Q: The target is a bacterial DHHA1 domain-containing protein: MKIPDVEERLHFYMEHEEYFEMQIRKCSKLHDKLVIVDLRDEEIIYAGNRFTIYAIFPDCNISIQITHSADGGQTIFATGKSIINRTSKTNIGGLMLEYGGGGHAAAGTCRIDNDKAAAVLKELVSRINADG

The starting binder is an antibody Fv: VH: QVQLVQSGAEVKKPGASVKVSCKASGYTSTSYRIHWVRQAPGQGLEWMGRIRLSFGVAKYAPRLQDRVTMTRDTSTSTVYMELSSLRSEDTAVYYCARLLEFPLLANDYWGQGTTVTVSS VL: DVVMTQSPLSLPVTLGQPASISCKSSQSFSETYAQRYFNWFQQRPGQSPRRLIYELSNRASGVPDRFSGSGSGTDFTLKISRVEAEDVGVYYCMQDWDFPWTFGQGTRLEIK

A model of the two together, with the target as the first chain:
């Protein structure tokens, strides 16, 4: 039985966390208190502390992560509220349901055909910002 | 061992289209991207766009997006770049490449280049 | 588009002497992480380009340690501590932070 020593495990986590943060900083755009993290162009999506987004953008209260479906045919909007800045008034499950998705008040998803994704994203940004 | 082998030289007239192929070998996965970069005679390098092999989603440089199309055939591990409405300034060597995208690969791999000449 | 401007465009160098190539970007990349999207490529005569430097200052596989990259903000530099005959070619800076990716116009290094 071989277990990596503490130095090796710390080095791995730091390197992984650094690239995750760099990816978030590269792929994020701010729209008032909403952060859009567009990962559709990323060859690898790094695993890291999922709340790093709000540590980087502490004034944001809600995020949308954008990915492709596994077969590449659809665009997935994964929407979630910050646990750090809890001021968002959006009911995410209700909003996602209007686009054929679902979830709860604080987190949800929808799947959109790729050719409609830009228009839907524009609508989501407008509605989320109007909610406050 | 990764290799990118491109189709042969092309001579075209203005207004025509050209389709250049790039066959990849030595990969164990289809999740990678192939980039296209061109170099006009005596000029520098211009990034044209990229395509993910696995499901064919491409992204193009805005200056070329109306004229360039990138496609793929996963069964042959081949990507294609098609440039339409050719002009004399499209005369260039066209490279396909697997470029290091941070921090995915230790090395870049480049095709040998395909000369496209556009003349009347 | 981010414009990458290299100087000099032609660089005659004596064998064994140092060489330095400057690249200036039209946009400031003020964060340290953004500057790590700066790269240097080499194209030897008759060959396809190859990457020399990635993430601002890291040498690609097989690149001799006489090559080094540095910079910040808008100002970036490739240095060759002792030029060898095999270093003849054209050198390009490239940024892959902002869309679309852009290269400098190239610096032709020759042995005088």
């Amino acid at each position: 039985m071989k277990i990596p020593d503490v130095e090796e495990r710390l080095h791995f986590y730091m390197e992984h966390e650094e690239y995750f943060e760099m990816q978030i900083r590269k792929c994020s755009k701010l729209h008032d208190k909403l952060v859009i993290v567009d990962l559709r162009d990323e060859e690898i999506i790094y695993a890291g502390n999922r709340f790093t987004i709000y540590a980087i953008f502490p004034d944001c209260n809600i995020s949308i992560q954008i990915t492709h479906s596994a077969d590449g045919g659809q665009t997935i909007f994964a929407t979630g509220k910050s646990i750090i800045n809890r001021t968002s008034k959006t009911n995410i499950g209700g909003l996602m349901l209007e686009y054929g998705g679902g979830g709860h008040a604080a987190a949800g998803t929808c799947r959109i055909d790729n050719d409609k994704a830009a228009a839907v994203l524009k609508e989501l940004v407008s509605r989320i910002n109007a909610d406050g | 061992q990764v290799q990118l082998v491109q189709s042969g030289a092309e001579v075209k007239k203005p207004g025509a289209s050209v389709k250049v192929s790039c066959k990849a070998s030595g990969y164990t996965s289809t999740s990678y991207r192939i980039h296209w970069v061109r170099q006009a005679p005596g000029q520098g390098l211009e990034w044209m766009g990229r395509i993910r092999l696995s499901f064919g989603v491409a992204k193009y440089a805005p200056r070329l997006q109306d004229r360039v199309t990138m496609t793929r055939d996963t069964s042959t591990s081949t990507v294609y770049m098609e440039l339409s409405s050719l002009r004399s300034e499209d005369t260039a060597v066209y490279y396909c490449a697997r470029l290091l995208e941070f921090p995915l690969l230790a090395n870049d791999y480049w095709g040998q280049g395909t000369t496209v000449t556009v003349s009347s | 588009d981010v414009v990458m401007t290299q100087s000099p465009l032609s660089l005659p160098v004596t064998l064994g002497q140092p060489a330095s190539i400057s690249c200036k970007s039209s946009q400031s990349f003020s964060e340290t992480y953004a500057q790590r999207y700066f790269n240097w490529f080499q194209q030897r005569p008759g060959q396809s380009p190859r990457r020399l430097i990635y993430e601002l200052s890291n040498r690609a596989s097989g690149v001799p340690d006489r090559f080094s990259g540095s910079g910040s903000g808008t100002d970036f530099t490739l240095k060759i501590s002792r030029v060898e005959a095999e270093d003849v070619g054209v050198y390009y800076c490239m940024q892959d932070w902002d869309f679309p990716w852009t290269f400098g116009q190239g610096t032709r290094l020759e042995i005088k």

Where do they meet?

A: The heavy chain, VH, faces an acidic target loop at Asp41, Glu42 and Glu43, and a patch from His68 to Gly72. The light chain, VL, lies against a helical face carrying Glu18, Tyr19, Met22, Arg25 and Lys26. All structures and binding changes here are computed predictions, with nothing measured in a lab. Numbering is sequential along each chain, and residues without a VH or VL label are the target's.

Q: Round 1 is VH S31Y + VL Y37W. What happens?

A: In the parent, meaning the best design so far, VH Ser31 grazes Glu43 and VL Tyr37 rests against Met22 and Lys26. The pair brings a large predicted loss. No reliable pose emerges, so crowding by the bigger rings is only a guess, and neither mutation can be singled out.

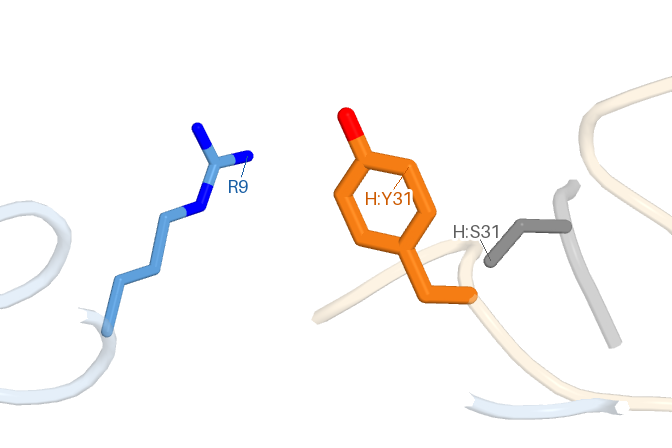
VH S31Y is shown with target Arg9, the old side chain in gray, the new in orange and the target in blue. Each close-up shows one of several predicted models, with close polar atoms joined by dashes; the text counts only contacts that most of the models share.

Q: What about VL W97Q in round 2?

A: VL Trp97 lies against Lys26. Replacing it causes a large predicted loss, and the binder can no longer be placed with confidence. A ring can cover the hydrocarbon stem of a lysine, which flexible, polar glutamine probably does poorly.

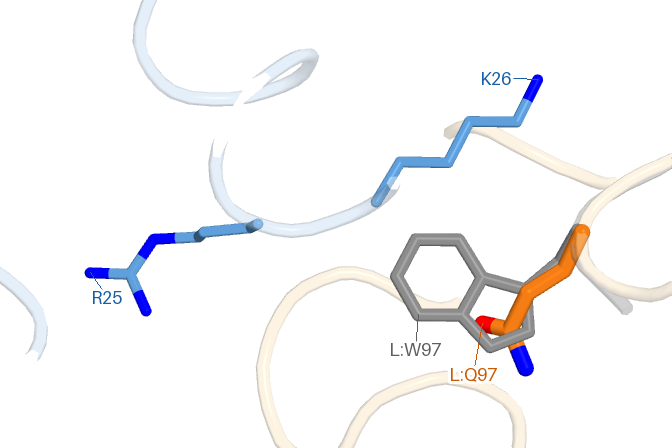
VL W97Q appears beside target Arg25 and Lys26, with the variant laid onto the parent's pose.

Q: Round 3 makes it VL W97F instead. How does that compare?

A: The same tryptophan on Lys26 is replaced, and predicted binding is about unchanged. VL Phe97 keeps that contact, suggesting that a smaller ring suffices where glutamine does not. The starting design remains the parent.

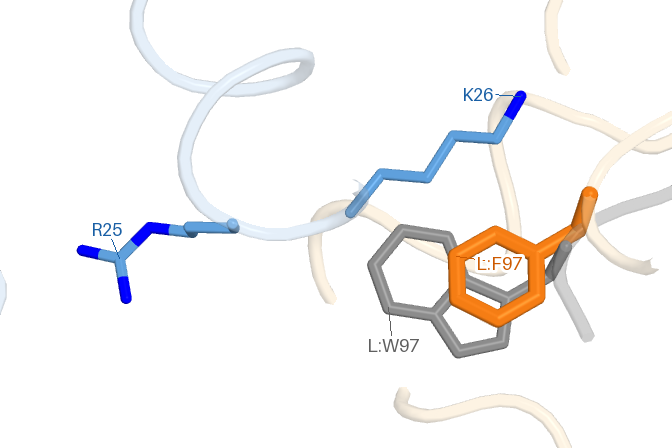
VL W97F is shown with target Arg25 and Lys26.

Q: And VH R50N + VL W97Q in round 4?

A: VH Arg50 forms a salt bridge with Asp41, while VL Trp97 covers Lys26. The predicted loss is large, with no dependable pose. Since VL W97Q does that alone, this says little about the salt bridge.

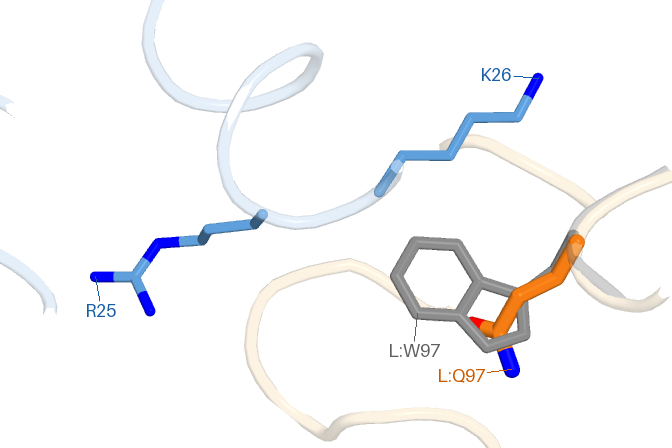
VL W97Q is drawn near target Arg25 and Lys26, with this variant superimposed on the parent's pose.

Q: Round 5 is VH R33F + VH F102S. How does it fare?

A: VH Arg33 hydrogen-bonds to the backbone of Asp41 and Glu42 and leans on Glu42 and Glu43. VH Phe102 sits against Tyr19. The result is a predicted gain, and both mutations enter the parent.

The pose shifts. VH Phe33 lies along Asp41, Glu42 and Glu43, with a backbone hydrogen bond to Glu43. VH Ser102 hydrogen-bonds to Tyr46, and VL Phe99 now meets Asp41. Even an acidic loop offers carbon surface for a ring to cover, which may help, but the credit belongs to the pair.

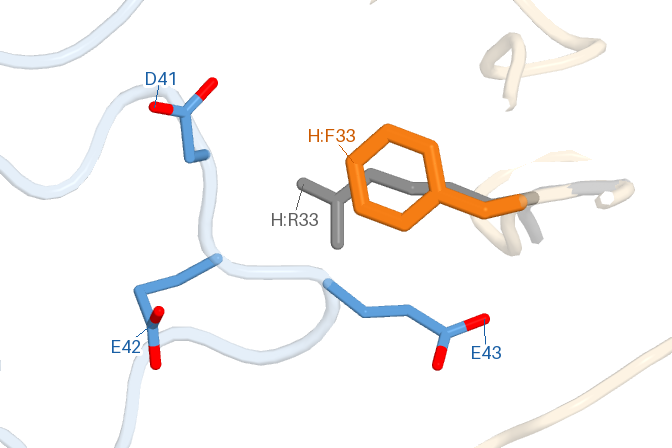
VH R33F is shown with target Asp41, Glu42 and Glu43, the old binder laid onto the new pose.

Q: What does VH F33S do in round 6?

A: It removes the ring spanning those acidic residues, for a predicted loss. VH Ser33 only brushes Glu43. VH Arg52 picks up contacts with Asp41 and Glu42, apparently too little to replace the ring's broad surface.

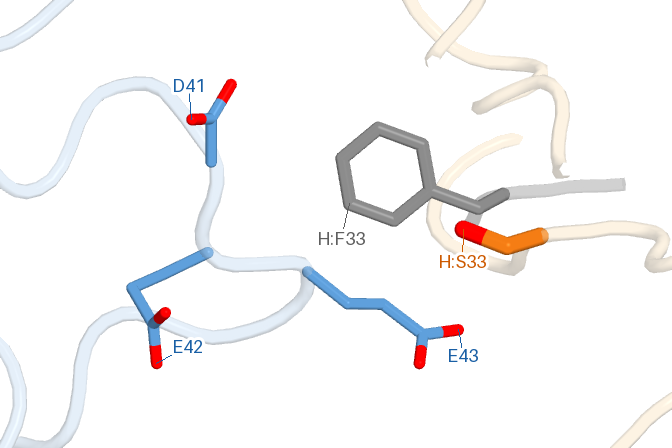
VH F33S appears with target Asp41, Glu42 and Glu43.

Q: And VH F33Y in round 7?

A: This adds a hydroxyl to the same ring on the acidic loop. A predicted loss follows. VH Tyr33 touches only Glu43, which VH Arg52 now also leans on, and VH Phe55 leaves His68. The hydroxyl may keep the ring from seating as phenylalanine does.

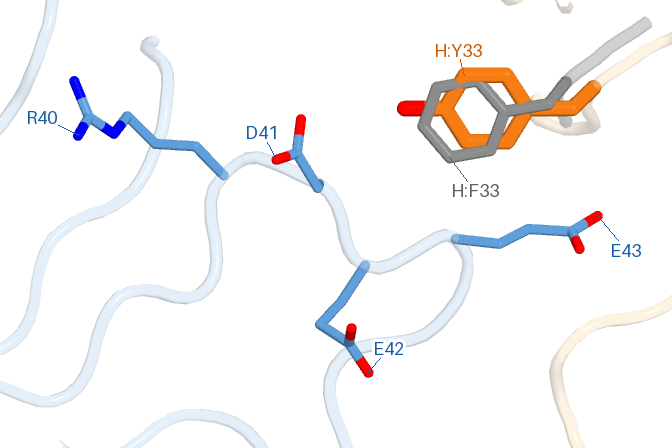
VH F33Y is drawn with target Arg40, Asp41, Glu42 and Glu43.

Q: Round 8 combines VH F33L + VH S54D. What comes of it?

A: VH Phe33 spans the acidic loop, whereas VH Ser54 has no consistent target contact. Together the mutations give a predicted loss, so the round 5 parent stays. VH Leu33 retains the packing and backbone hydrogen bond at Glu43 but misses Asp41 and Glu42, and VL Phe99 comes off Asp41. VH Asp54 finds no steady partner. Reduced coverage would fit the serine and tyrosine results, though extra negative charge facing an acidic site could also matter.

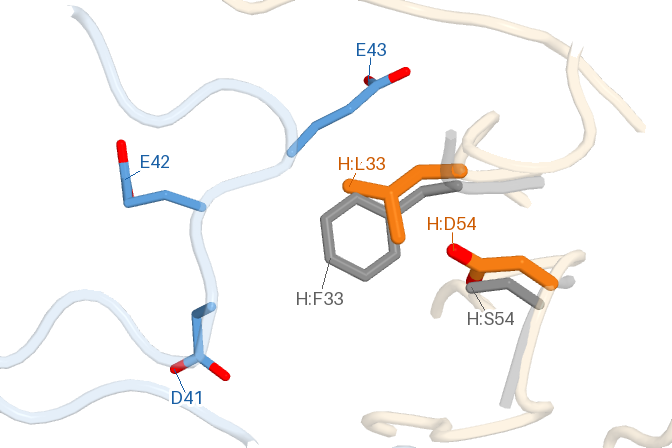
VH F33L + VH S54D are shown with target Asp41, Glu42 and Glu43.

Q: How about VH S102V + VL Y33W in round 9?

A: VH Ser102 hydrogen-bonds to Tyr46, and VL Tyr33 rests on Arg25. Predicted binding stays about level, and neither mutation is kept. In a shifted pose, VH Val102 loses the hydrogen bond and only skims Ile44 and Tyr46, while VH Leu104 parts from Phe12. VL Trp33 reaches both Arg25 and Lys26. These effects may cancel, or each may be small.

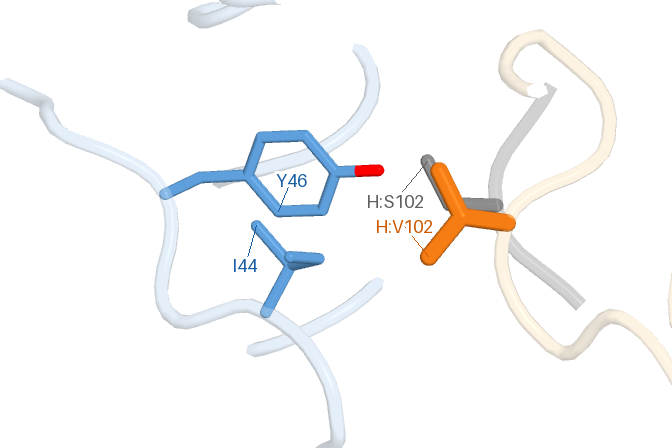
VH S102V appears beside target Ile44 and Tyr46.

Q: Round 10 is VH V57L + VL W97F. What is the outcome?

A: VH Val57 scarcely reaches His68 and Gly72, and VL Trp97 lies on Lys26. This pair yields a predicted gain and is carried forward. VH Leu57 settles against His68, while VL Phe97 holds the lysine contact. Since VL W97F alone is neutral in round 3, leucine's longer reach is the likelier cause, although that comparison uses an earlier parent.

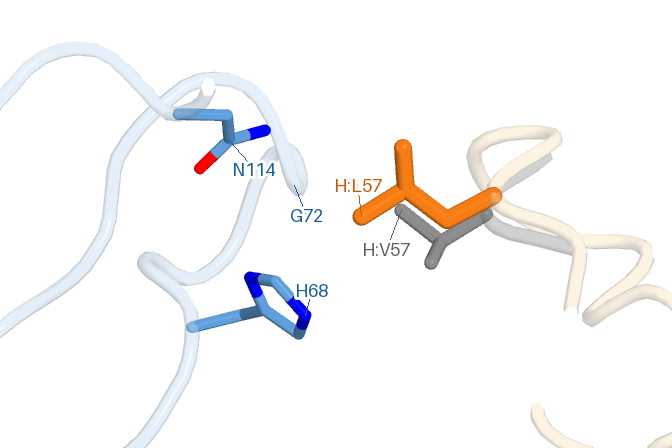
VH V57L is shown with target His68, Gly72 and Asn114.

Q: What follows from VH P103F + VL Y37T in round 11?

A: VH Pro103 sits against Tyr19, and VL Tyr37 against Met22 and Lys26. There is a large predicted loss. VH Phe103 touches both Tyr19 and Tyr46, but VL Thr37 makes no lasting contact. Threonine may be too short to reach the helix, or removing proline may loosen the binder's loop.

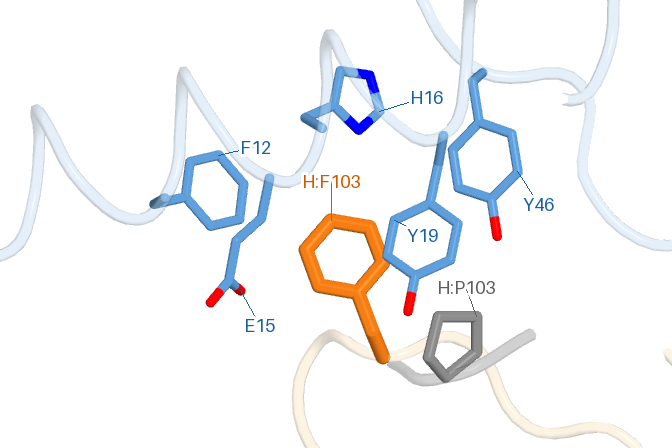
VH P103F is drawn among target Phe12, Glu15, His16, Tyr19 and Tyr46.

Q: And round 12, VH R50N + VL Y33Q?

A: VH Arg50 pairs with Asp41, while VL Tyr33 lies on Arg25 and hydrogen-bonds to its backbone. Changing both produces a large predicted loss, with no trustworthy pose to inspect. Giving up a charge pair and a ring plausibly weakens both chains' hold, but their shares are unknown.

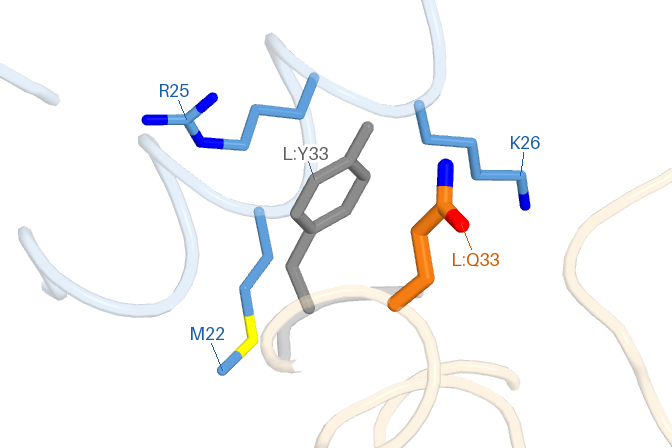
VL Y33Q appears with target Met22, Arg25 and Lys26.

Q: Round 13 is VH F55H alone. What does it change?

A: VH Phe55 contacts His68, Asp71 and Gly72. Histidine brings a predicted gain and joins the parent. It stays against Asp71 and Gly72 but drops His68, so the contacts alone do not explain the gain. A smaller, polar ring may be more comfortable beside the aspartate.

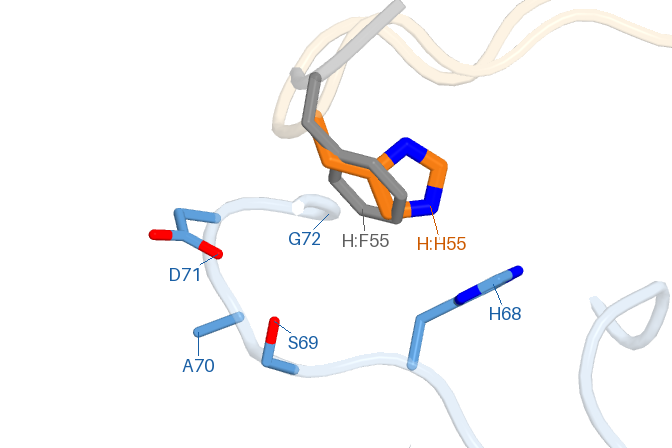
VH F55H is shown with the target stretch from His68 to Gly72.

Q: How does VL Y33W + VL D96N do in round 14?

A: VL Tyr33 has its packing and backbone hydrogen bond at Arg25, and VL Asp96 just grazes Lys26. A predicted gain makes this the new parent. VL Trp33 gives up the hydrogen bond but covers Arg25 and Lys26, while VL Asn96 remains marginal. VL Phe97 loses its contact with Lys26, and VH Glu101 is no longer close to the like-charged Glu42.

Wider coverage and less repulsion could both help. However, VL Y33W is also part of the neutral pair in round 9, so it cannot take sole credit.

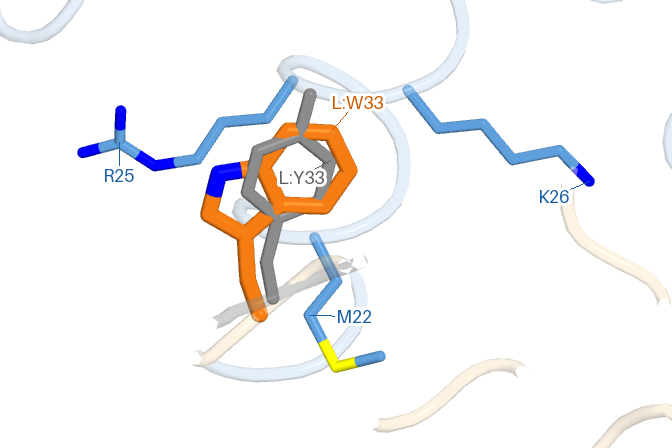
VL Y33W is drawn with target Met22, Arg25 and Lys26.

Q: What about VH E101N + VL F99P in round 15?

A: VH Glu101 presses against Glu43 despite their shared charge, and VL Phe99 touches Asp41. The prediction is essentially unchanged, so the parent stands. Neither new residue contacts the target consistently. Relief of repulsion may offset the lost packing.

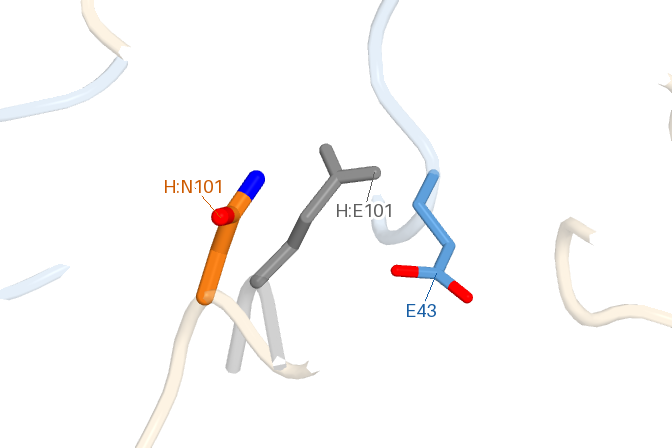
VH E101N appears beside target Glu43.

Q: Round 16 is VH L99W + VH P103L. What happens?

A: VH Leu99 lightly touches Glu43, and VH Pro103 rests on Tyr19. The pair shows a predicted loss and is not kept. VH Trp99 still hardly reaches Glu43. VH Leu103 keeps the Tyr19 contact and adds a backbone hydrogen bond to Tyr46, and VH Ser102 meets Ile44. However, VH Arg98 loses its salt bridge to Glu43, which may outweigh those additions.

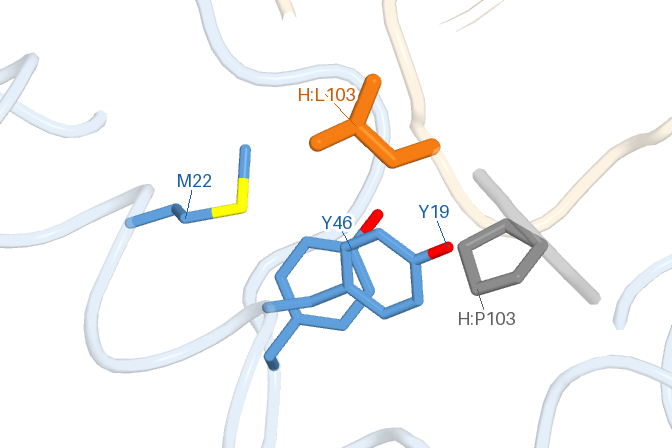
VH P103L is shown with target Tyr19, Met22 and Tyr46, the old binder laid onto the new pose.

Q: Which design ranks highest overall?

A: The round 14 design does, with a confidently modelled interface and a large predicted gain over the start. It carries VH R33F + F55H + V57L + F102S and VL Y33W + D96N + W97F.

Its sequence is: VH: QVQLVQSGAEVKKPGASVKVSCKASGYTSTSYFIHWVRQAPGQGLEWMGRIRLSHGLAKYAPRLQDRVTMTRDTSTSTVYMELSSLRSEDTAVYYCARLLESPLLANDYWGQGTTVTVSS VL: DVVMTQSPLSLPVTLGQPASISCKSSQSFSETWAQRYFNWFQQRPGQSPRRLIYELSNRASGVPDRFSGSGSGTDFTLKISRVEAEDVGVYYCMQNFDFPWTFGQGTRLEIK

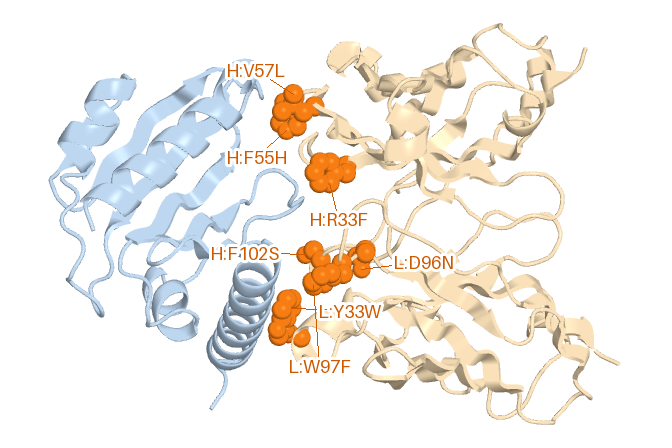
The whole complex shows the target in pale blue and the binder in pale orange, with side chains that differ from the start as orange spheres.

Q: What does this target want from a binder?

A: At the acidic loop, the predictions favor phenylalanine at VH 33, accompanied by positive charges: VH Arg50 and VH Lys59 at Asp41, VH Arg98 at Glu43, and VH Arg52 along the backbone. At the His68 to Gly72 patch, they favor a small polar ring, VH His55, and probably the longer aliphatic reach of VH Leu57.

The top design also places the small hydroxyl side chain of VH Ser102 at Tyr46, with VH Pro103 and VL Glu55 at Tyr19. The rings of VL Trp33 and VL Tyr37 cover Met22, Arg25 and Lys26, while VL Arg36 pairs with Glu18.

The predictions argue against serine or tyrosine at VH 33, and against glutamine in place of a ring at VL 97. Replacing VH Arg50, VH Pro103 or VL Tyr37 also looks risky, as does leucine at VH 33, though that evidence comes only from paired mutations. Overall, they favor well-fitted rings across this charged surface, with the surrounding salt bridges intact.